# An antibody Fv against an Acetobacteraceae XRE family transcriptional regulator

The Fv covered a mostly helical surface of the regulator: a helix bearing acidic and hydrophobic side chains, a glycine turn, and the arginines of the next helix.

Target: MTQNITGRPIASMRSILADAVEMAGGQNAWARRTGIPQSVVSETLNERREVSESIVNALGYVTRTVCIPMKGQNHA

Starting Fv: VH: QVQLVQSGAEVKKPGSSVKVSCKASGYTFTNYVIHWVRQAPGQGLEWIGVIFLPNGETAYNQKFKGRATITADKSTSTAYMELSSLRSEDTAVYYCARFELSLLLGRSSNWVWGQGTLVTVSS VL: QIQLTQSPSSLSASVGDRVTITCSASSSVHRVYWYQQKPGKAPKAWIYKGSNLYSGVPSRFSGSGSGTDYTLTISSLQPEDFATYYCQQMLNDPSTFGGGTKVEIK

Computed backbone of the complex, before any changes:
């Protein structure tokens, strides 16, 4: 059984958050729409806070933890 | 391609209201928002507010809160901006603009602007 | 609200010159958008998300910057570049525009 796993690093969600905030008309507008505190939105955009699961879920995504191979290594 | 066509110029008296329409046309359908911006003669651009079309939520520049009302009719792809209690300072060209993102085509996000609607407020 | 200060407010330059327009924000805005406006016309989207050229914008245009300081650069000015250029931030409510920079060709 083979699956394609399509996902993105959680840090890339800051760019998606910025897009969503701009589309909503600003940080306060997006915060009101989603129920996420504006301070959390601001701190996440300014990199004073890691991207939380609540922000990821509010953007329409879920989180999964995956293991990836170390770059350039062969394991025999 | 997407075009935004606005209603025609209007001349209004102080104290009255104006409602400007903005009809989207074209065969590309995406989730989008409509922003409203104005430009007084010889002046720069001023943001009025936005409507998020999927659910009708709005946000306003505080300067216009209480006077500006932004609405939309999804069945006709038309957005409206109504400004009440008009003053001479409200004389401006009013623009609608749509932010459109198409991930399916790999295209960049972009603003599409309407042609503008001149509103003149004079006695 | 965030003030965007554009500099210079106007300039005159010759065809072929390198032109740089600045947009300074009163606090960090993450990124700006740039617009070109010719007299009597609606603004046109020119650069989005700080540095990305809108389709059809000549490659002589570029955008850069971060935090509070942003620039639009024209590497070799052409006669059709005569216009007023505006920056905008949309992250902090309310969205605000810079005052504009008018570019005139000598």
């Amino acid at each position: 059984m083979t699956q394609n796993i399509t996902g993105r690093p959680i840090a890339s969600m800051r760019s998606i958050l910025a897009d969503a905030v701009e589309m909503a008309g600003g940080q306060n507008a997006w915060a009101r729409r989603t129920g996420i505190p504006q301070s959390v939105v601001s701190e996440t955009l300014n990199e004073r806070r890691e991207v939380s699961e609540s922000i990821v879920n509010a953007l329409g995504y879920v989180t999964r933890t995956v293991c990836i191979p170390m770059k350039g290594q062969n394991h025999a | 391609q997407v075009q935004l066509v606005q209603s025609g110029a209007e001349v209004k008296k102080p104290g009255s209201s104006v409602k400007v329409s903005c009809k989207a046309s074209g065969y590309t359908f995406t989730n989008y928002v409509i922003h409203w911006v104005r430009q007084a003669p010889g002046q720069g651009l001023e943001w009025i507010g936005v409507i998020f079309l999927p659910n009708g939520e709005t946000a306003y520049n505080q300067k216009f809160k209480g006077r500006a009302t932004i609405t939309a009719d999804k069945s006709t792809s038309t957005a409206y901006m109504e400004l009440s209690s008009l003053r001479s300072e409200d004389t401006a060209v009013y623009y609608c603009a749509r932010f459109e993102l198409s991930l399916l085509l790999g295209r960049s996000s972009n603003w599409v602007w309407g042609q503008g609607t001149l509103v003149t407020v004079s006695s | 609200q965030i003030q965007l200060t554009q500099s210079p407010s106007s300039l005159s330059a010759s065809v072929g010159d390198r032109v740089t327009i600045t947009c300074s924000a009163s606090s960090s805005v993450h990124r700006v958008y740039w617009y070109q406006q010719k007299p009597g016309k609606a603004p046109k989207a020119w650069i989005y998300k700080g540095s990305n050229l809108y389709s059809g914008v000549p490659s002589r245009f570029s955008g850069s910057g971060s935090g509070t300081d942003y620039t639009l650069t024209i590497s070799s000015l052409q006669p059709e570049d005569f216009a007023t250029y505006y920056c905008q931030q949309m992250l902090n409510d309310p969205s605000t525009f810079g005052g504009g920079t008018k570019v005139e060709i000598k």

All structures and binding outcomes here were computed, not measured. Binder residues carry HC or LC for heavy or light chain, numbered sequentially along each; unprefixed residues are the target's. The parent means the best design at that point.

## The light-chain loops and the acidic helix

HC E57→D/LC H30→Y likely made the Fv a tighter binder than the starting design. The histidine had grazed A18 and L45, whereas the larger tyrosine lay against R14, S15 and A18 and hydrogen-bonded to the S15 backbone. The HC 57 salt bridge moved from R33 to R32. Neither substitution was tested alone, and both were carried forward.

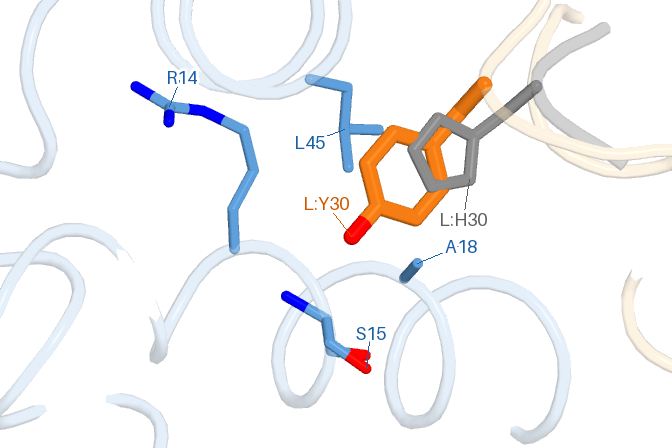
LC H30→Y, with the old side chain gray, the new one orange, and target R14, S15, A18 and L45 blue. These views use one predicted model apiece and draw its polar contacts as dashes; some don't hold up in repeat predictions, and the text doesn't count them.

LC R31→Y was expected to weaken binding greatly. The arginine had rested on A18 and formed salt bridges with both D19 and E22, which a neutral ring cannot do. The variant could not be placed reliably, so that explanation remained an inference.

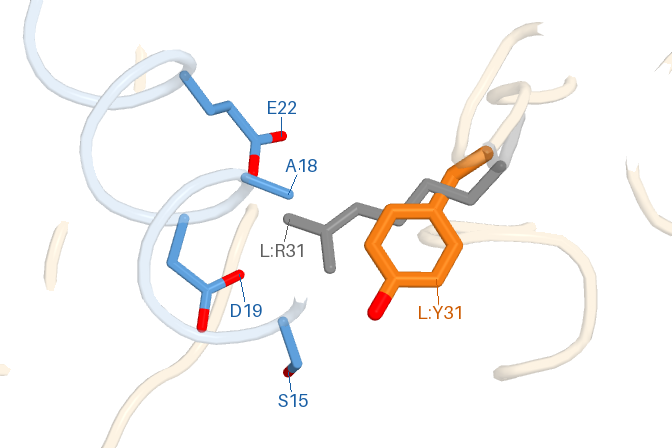
LC R31→Y beside S15, A18, D19 and E22.

Between the parent and LC M90→L, the better predicted binder was the variant, which became the new parent. Both side chains packed against E22, so the contacts did not explain the gain. Perhaps the less flexible leucine cost less to hold in place.

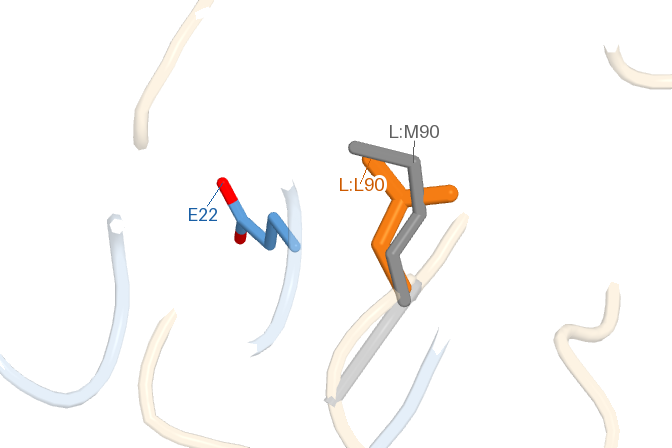
LC M90→L beside E22.

LC S28→N/LC R31→N likely loosened binding. LC N31 hydrogen-bonded to D19 and E22 in place of the salt bridges, and LC 28 lost its faint contact with N46. Several other contacts rearranged too, but the result suggested that neutral hydrogen bonds were a poor replacement for charge.

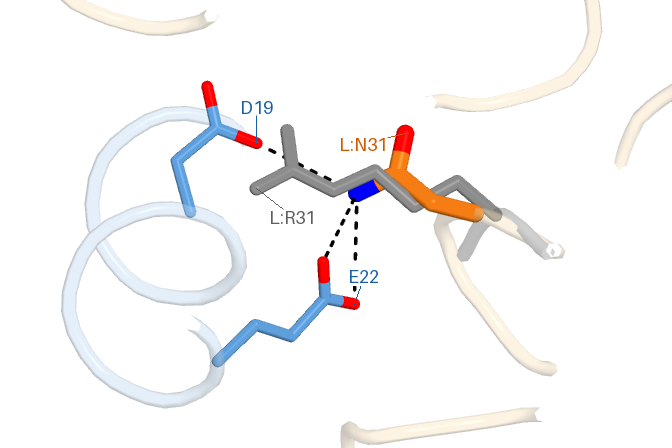
LC R31→N near D19 and E22, with the parent laid onto the new pose.

## The helix end and the glycine turn

HC L101→Y was expected to leave binding about as it was. Tyrosine kept the leucine's contacts with D19 and M23 and added packing and a hydrogen bond to E22. These brought no evident benefit, possibly because the light chain already engaged that carboxylate, and leucine stayed.

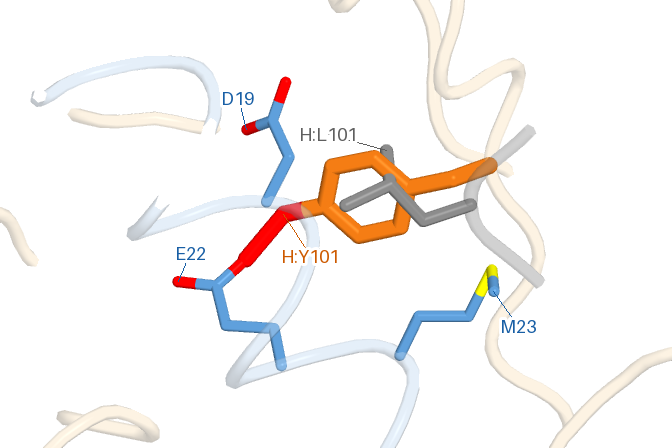
HC L101→Y with D19, E22 and M23.

Against HC F52→L/LC L91→F, the parent was by far the better predicted binder. LC F91 met the same A18, V21, E22 and L45 patch as the leucine, while HC L52 kept M23 and R33 but lost A24. The pose shifted, and LC Y30 lost its R14 packing and S15 hydrogen bond. The ring at LC 91 may have been too bulky, though its effect was not isolated.

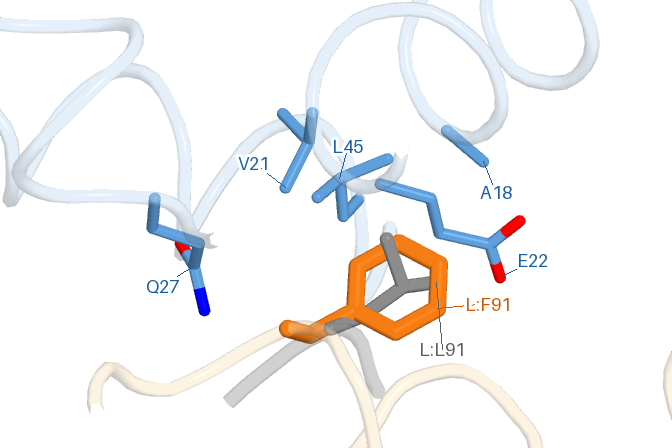
LC L91→F among A18, V21, E22, Q27 and L45.

LC S28→T/LC D93→K likely made a much looser binder. The aspartate had hydrogen-bonded to the backbone of Q27 and N28 and to the N28 side chain; lysine merely brushed G25 and G26. A carboxylate suits the exposed amides at the start of a helix, and losing it plausibly outweighed the threonine's closer packing against N46.

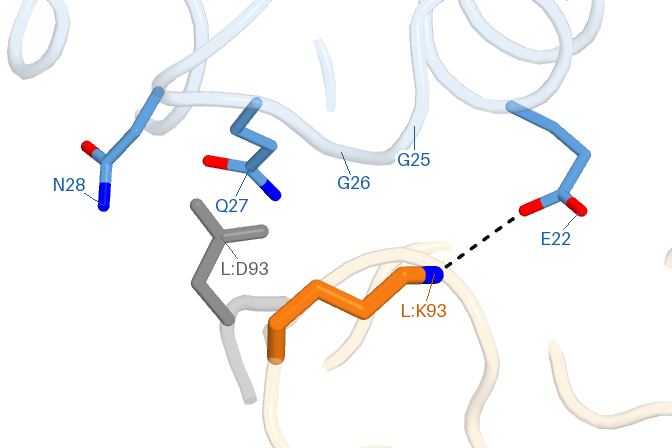
LC D93→K near G25, G26, Q27 and N28.

HC V33→W/HC L101→R was expected to weaken binding. The valine had only skimmed E22 through G25, whereas tryptophan pressed against M23, A24 and R33. HC R101 packed against D19 and M23 as leucine had, without gaining a salt bridge. The Fv shifted, perhaps to accommodate the indole, and HC F99 came off E22.

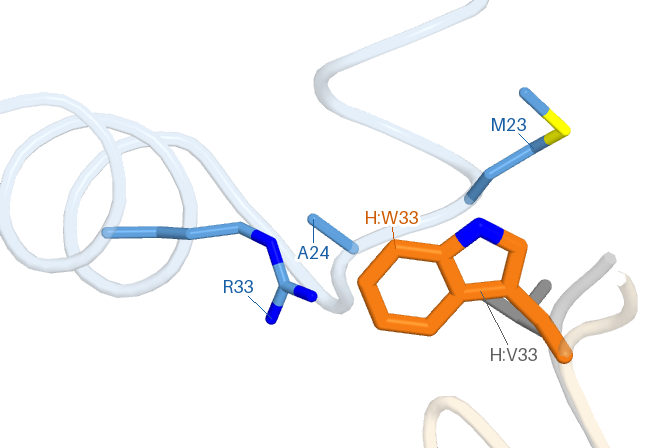
HC V33→W near M23, A24 and R33, with the parent laid onto the new pose.

## The acidic pair and its hydrophobic neighbors

Of the parent and LC R31→S, the prediction strongly favored the parent. Serine made no lasting target contact, giving up A18 and both salt bridges. This single substitution pointed to a need for arginine's reach and charge, which new LC Y30 contacts with L45 and N46 did not offset.

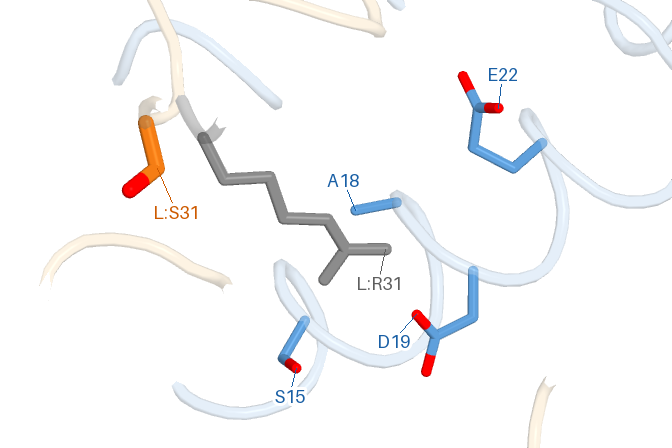
LC R31→S with S15, A18, D19 and E22.

HC V33→F likely gave a looser binder than the parent. The ring packed against M23 and A24, which valine had scarcely reached, but the pose moved, separating HC V50 from G25 and HC F99 from E22. The tryptophan variant had lost the same two contacts, suggesting little room for an aromatic here.

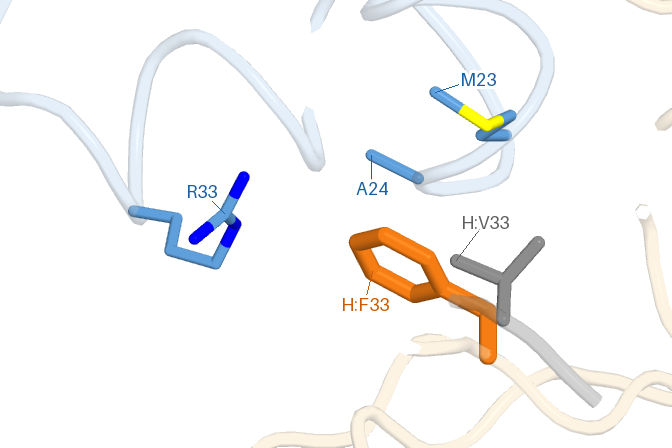
HC V33→F near M23, A24 and R33, with the parent laid onto the new pose.

HC F52→W/LC R31→E was expected to weaken binding severely. No dependable pose emerged to show new contacts. Glutamate would put a negative charge where arginine had paired with D19 and E22, making repulsion a reasonable guess, although tryptophan might also have crowded M23, A24 and R33.

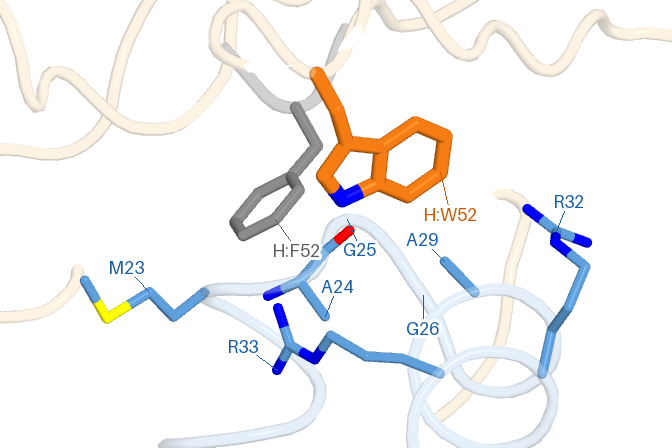
HC F52→W near M23, A24 and R33, with the variant laid onto the parent's pose.

Compared with HC F52→M/LC Y30→L, the parent was the better predicted binder. LC L30 only grazed R14, A18 and L45, lacking the tyrosine's broad packing and S15 hydrogen bond. HC M52 kept A24 but traded M23 and R33 for G25. Either lost ring could have contributed.

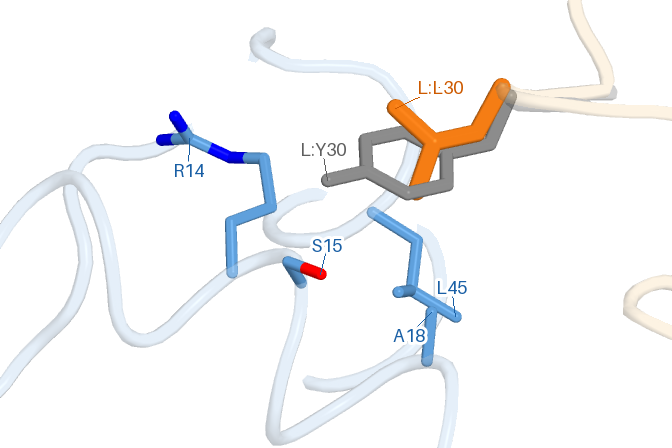
LC Y30→L beside R14, S15, A18 and L45.

## CDR-H2 and the basic helix

HC D57→E/LC G50→T likely tightened binding, and both substitutions were kept. In this parent the aspartate hardly reached R32; restoring glutamate, one methylene longer, gave salt bridges to both R32 and R33. LC 50 made no stable target contact before or after, though an indirect contribution could not be excluded.

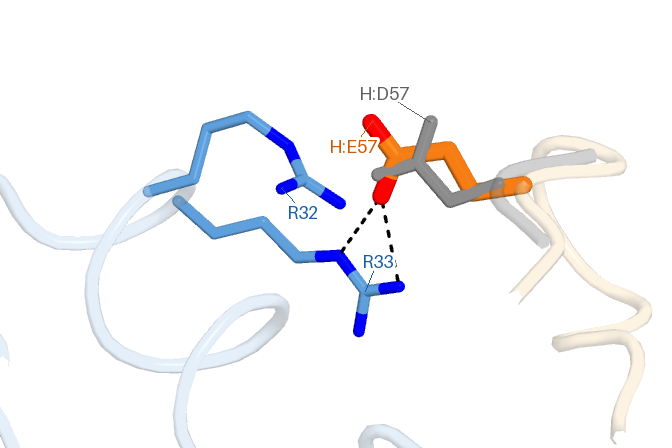
HC D57→E with R32 and R33.

HC F52→V was expected to leave binding essentially unchanged, and was not adopted. Valine retained A24 but lost M23 and R33, while HC V33 gained packing against M23. The aromatic ring thus seemed dispensable in this parent.

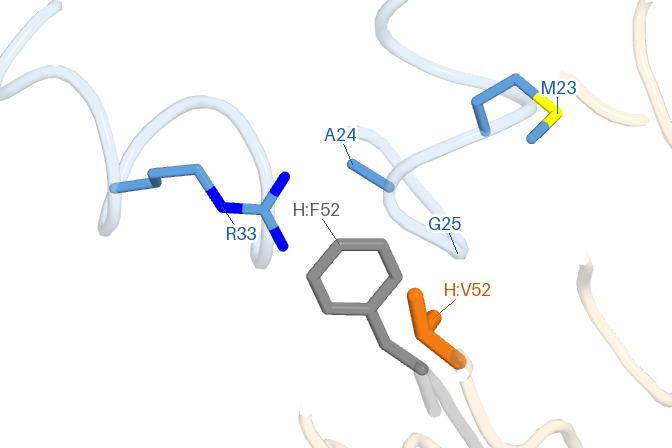
HC F52→V beside M23, A24, G25 and R33.

Between the parent and HC F52→N/LC L90→T, neither was predicted to bind better, so the parent stayed. Asparagine only brushed the phenylalanine's partners, M23, A24 and R33, and LC L91 lost L45. LC T90 still packed against E22 and added a hydrogen bond to it, which may have compensated.

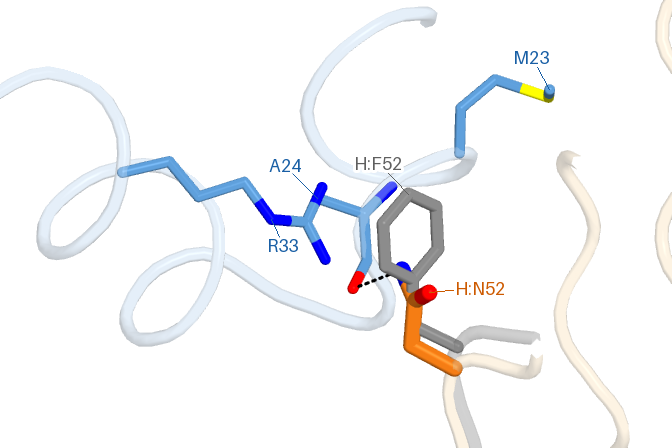
HC F52→N with M23, A24 and R33.

## The interface as a whole

The best design carried LC H30→Y/LC G50→T/LC M90→L, with HC 57 back at glutamate. It was predicted to bind far better than the start, with a confidently modelled interface.

Final Fv: VH: QVQLVQSGAEVKKPGSSVKVSCKASGYTFTNYVIHWVRQAPGQGLEWIGVIFLPNGETAYNQKFKGRATITADKSTSTAYMELSSLRSEDTAVYYCARFELSLLLGRSSNWVWGQGTLVTVSS VL: QIQLTQSPSSLSASVGDRVTITCSASSSVYRVYWYQQKPGKAPKAWIYKTSNLYSGVPSRFSGSGSGTDYTLTISSLQPEDFATYYCQQLLNDPSTFGGGTKVEIK

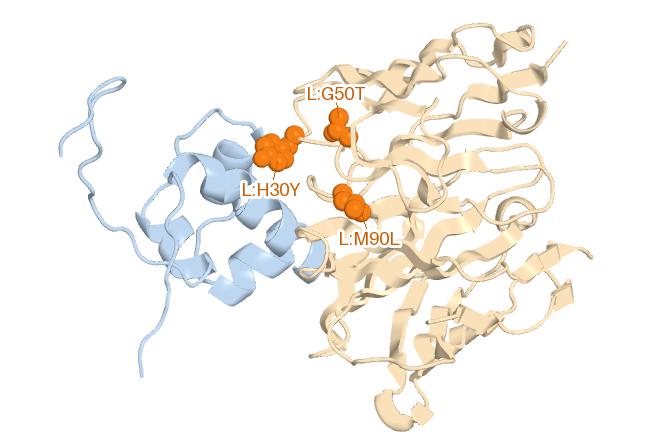
The final complex, with the target pale blue, the binder pale orange, and side chains differing from the start as orange spheres.

The predictions most clearly favored arginine at LC 31, bridging D19 and E22; every variant replacing it fared worse. LC K49 and HC R107 also paired with D19, and LC Y33 hydrogen-bonded to E22, though none was varied. Leucine was preferred to methionine at LC 90.

On the less direct evidence of paired substitutions, they favored tyrosine at LC 30 along R14, S15 and A18, leucine at LC 91 on the hydrophobic patch, aspartate at LC 93 against the Q27 and N28 backbone, and glutamate at HC 57 reaching R32 and R33. HC 52 and HC 101 allowed some latitude. The changes to avoid were neutralizing or reversing the charge at LC 31, placing aromatics at HC 33, and probably enlarging LC 91 or making LC 93 basic.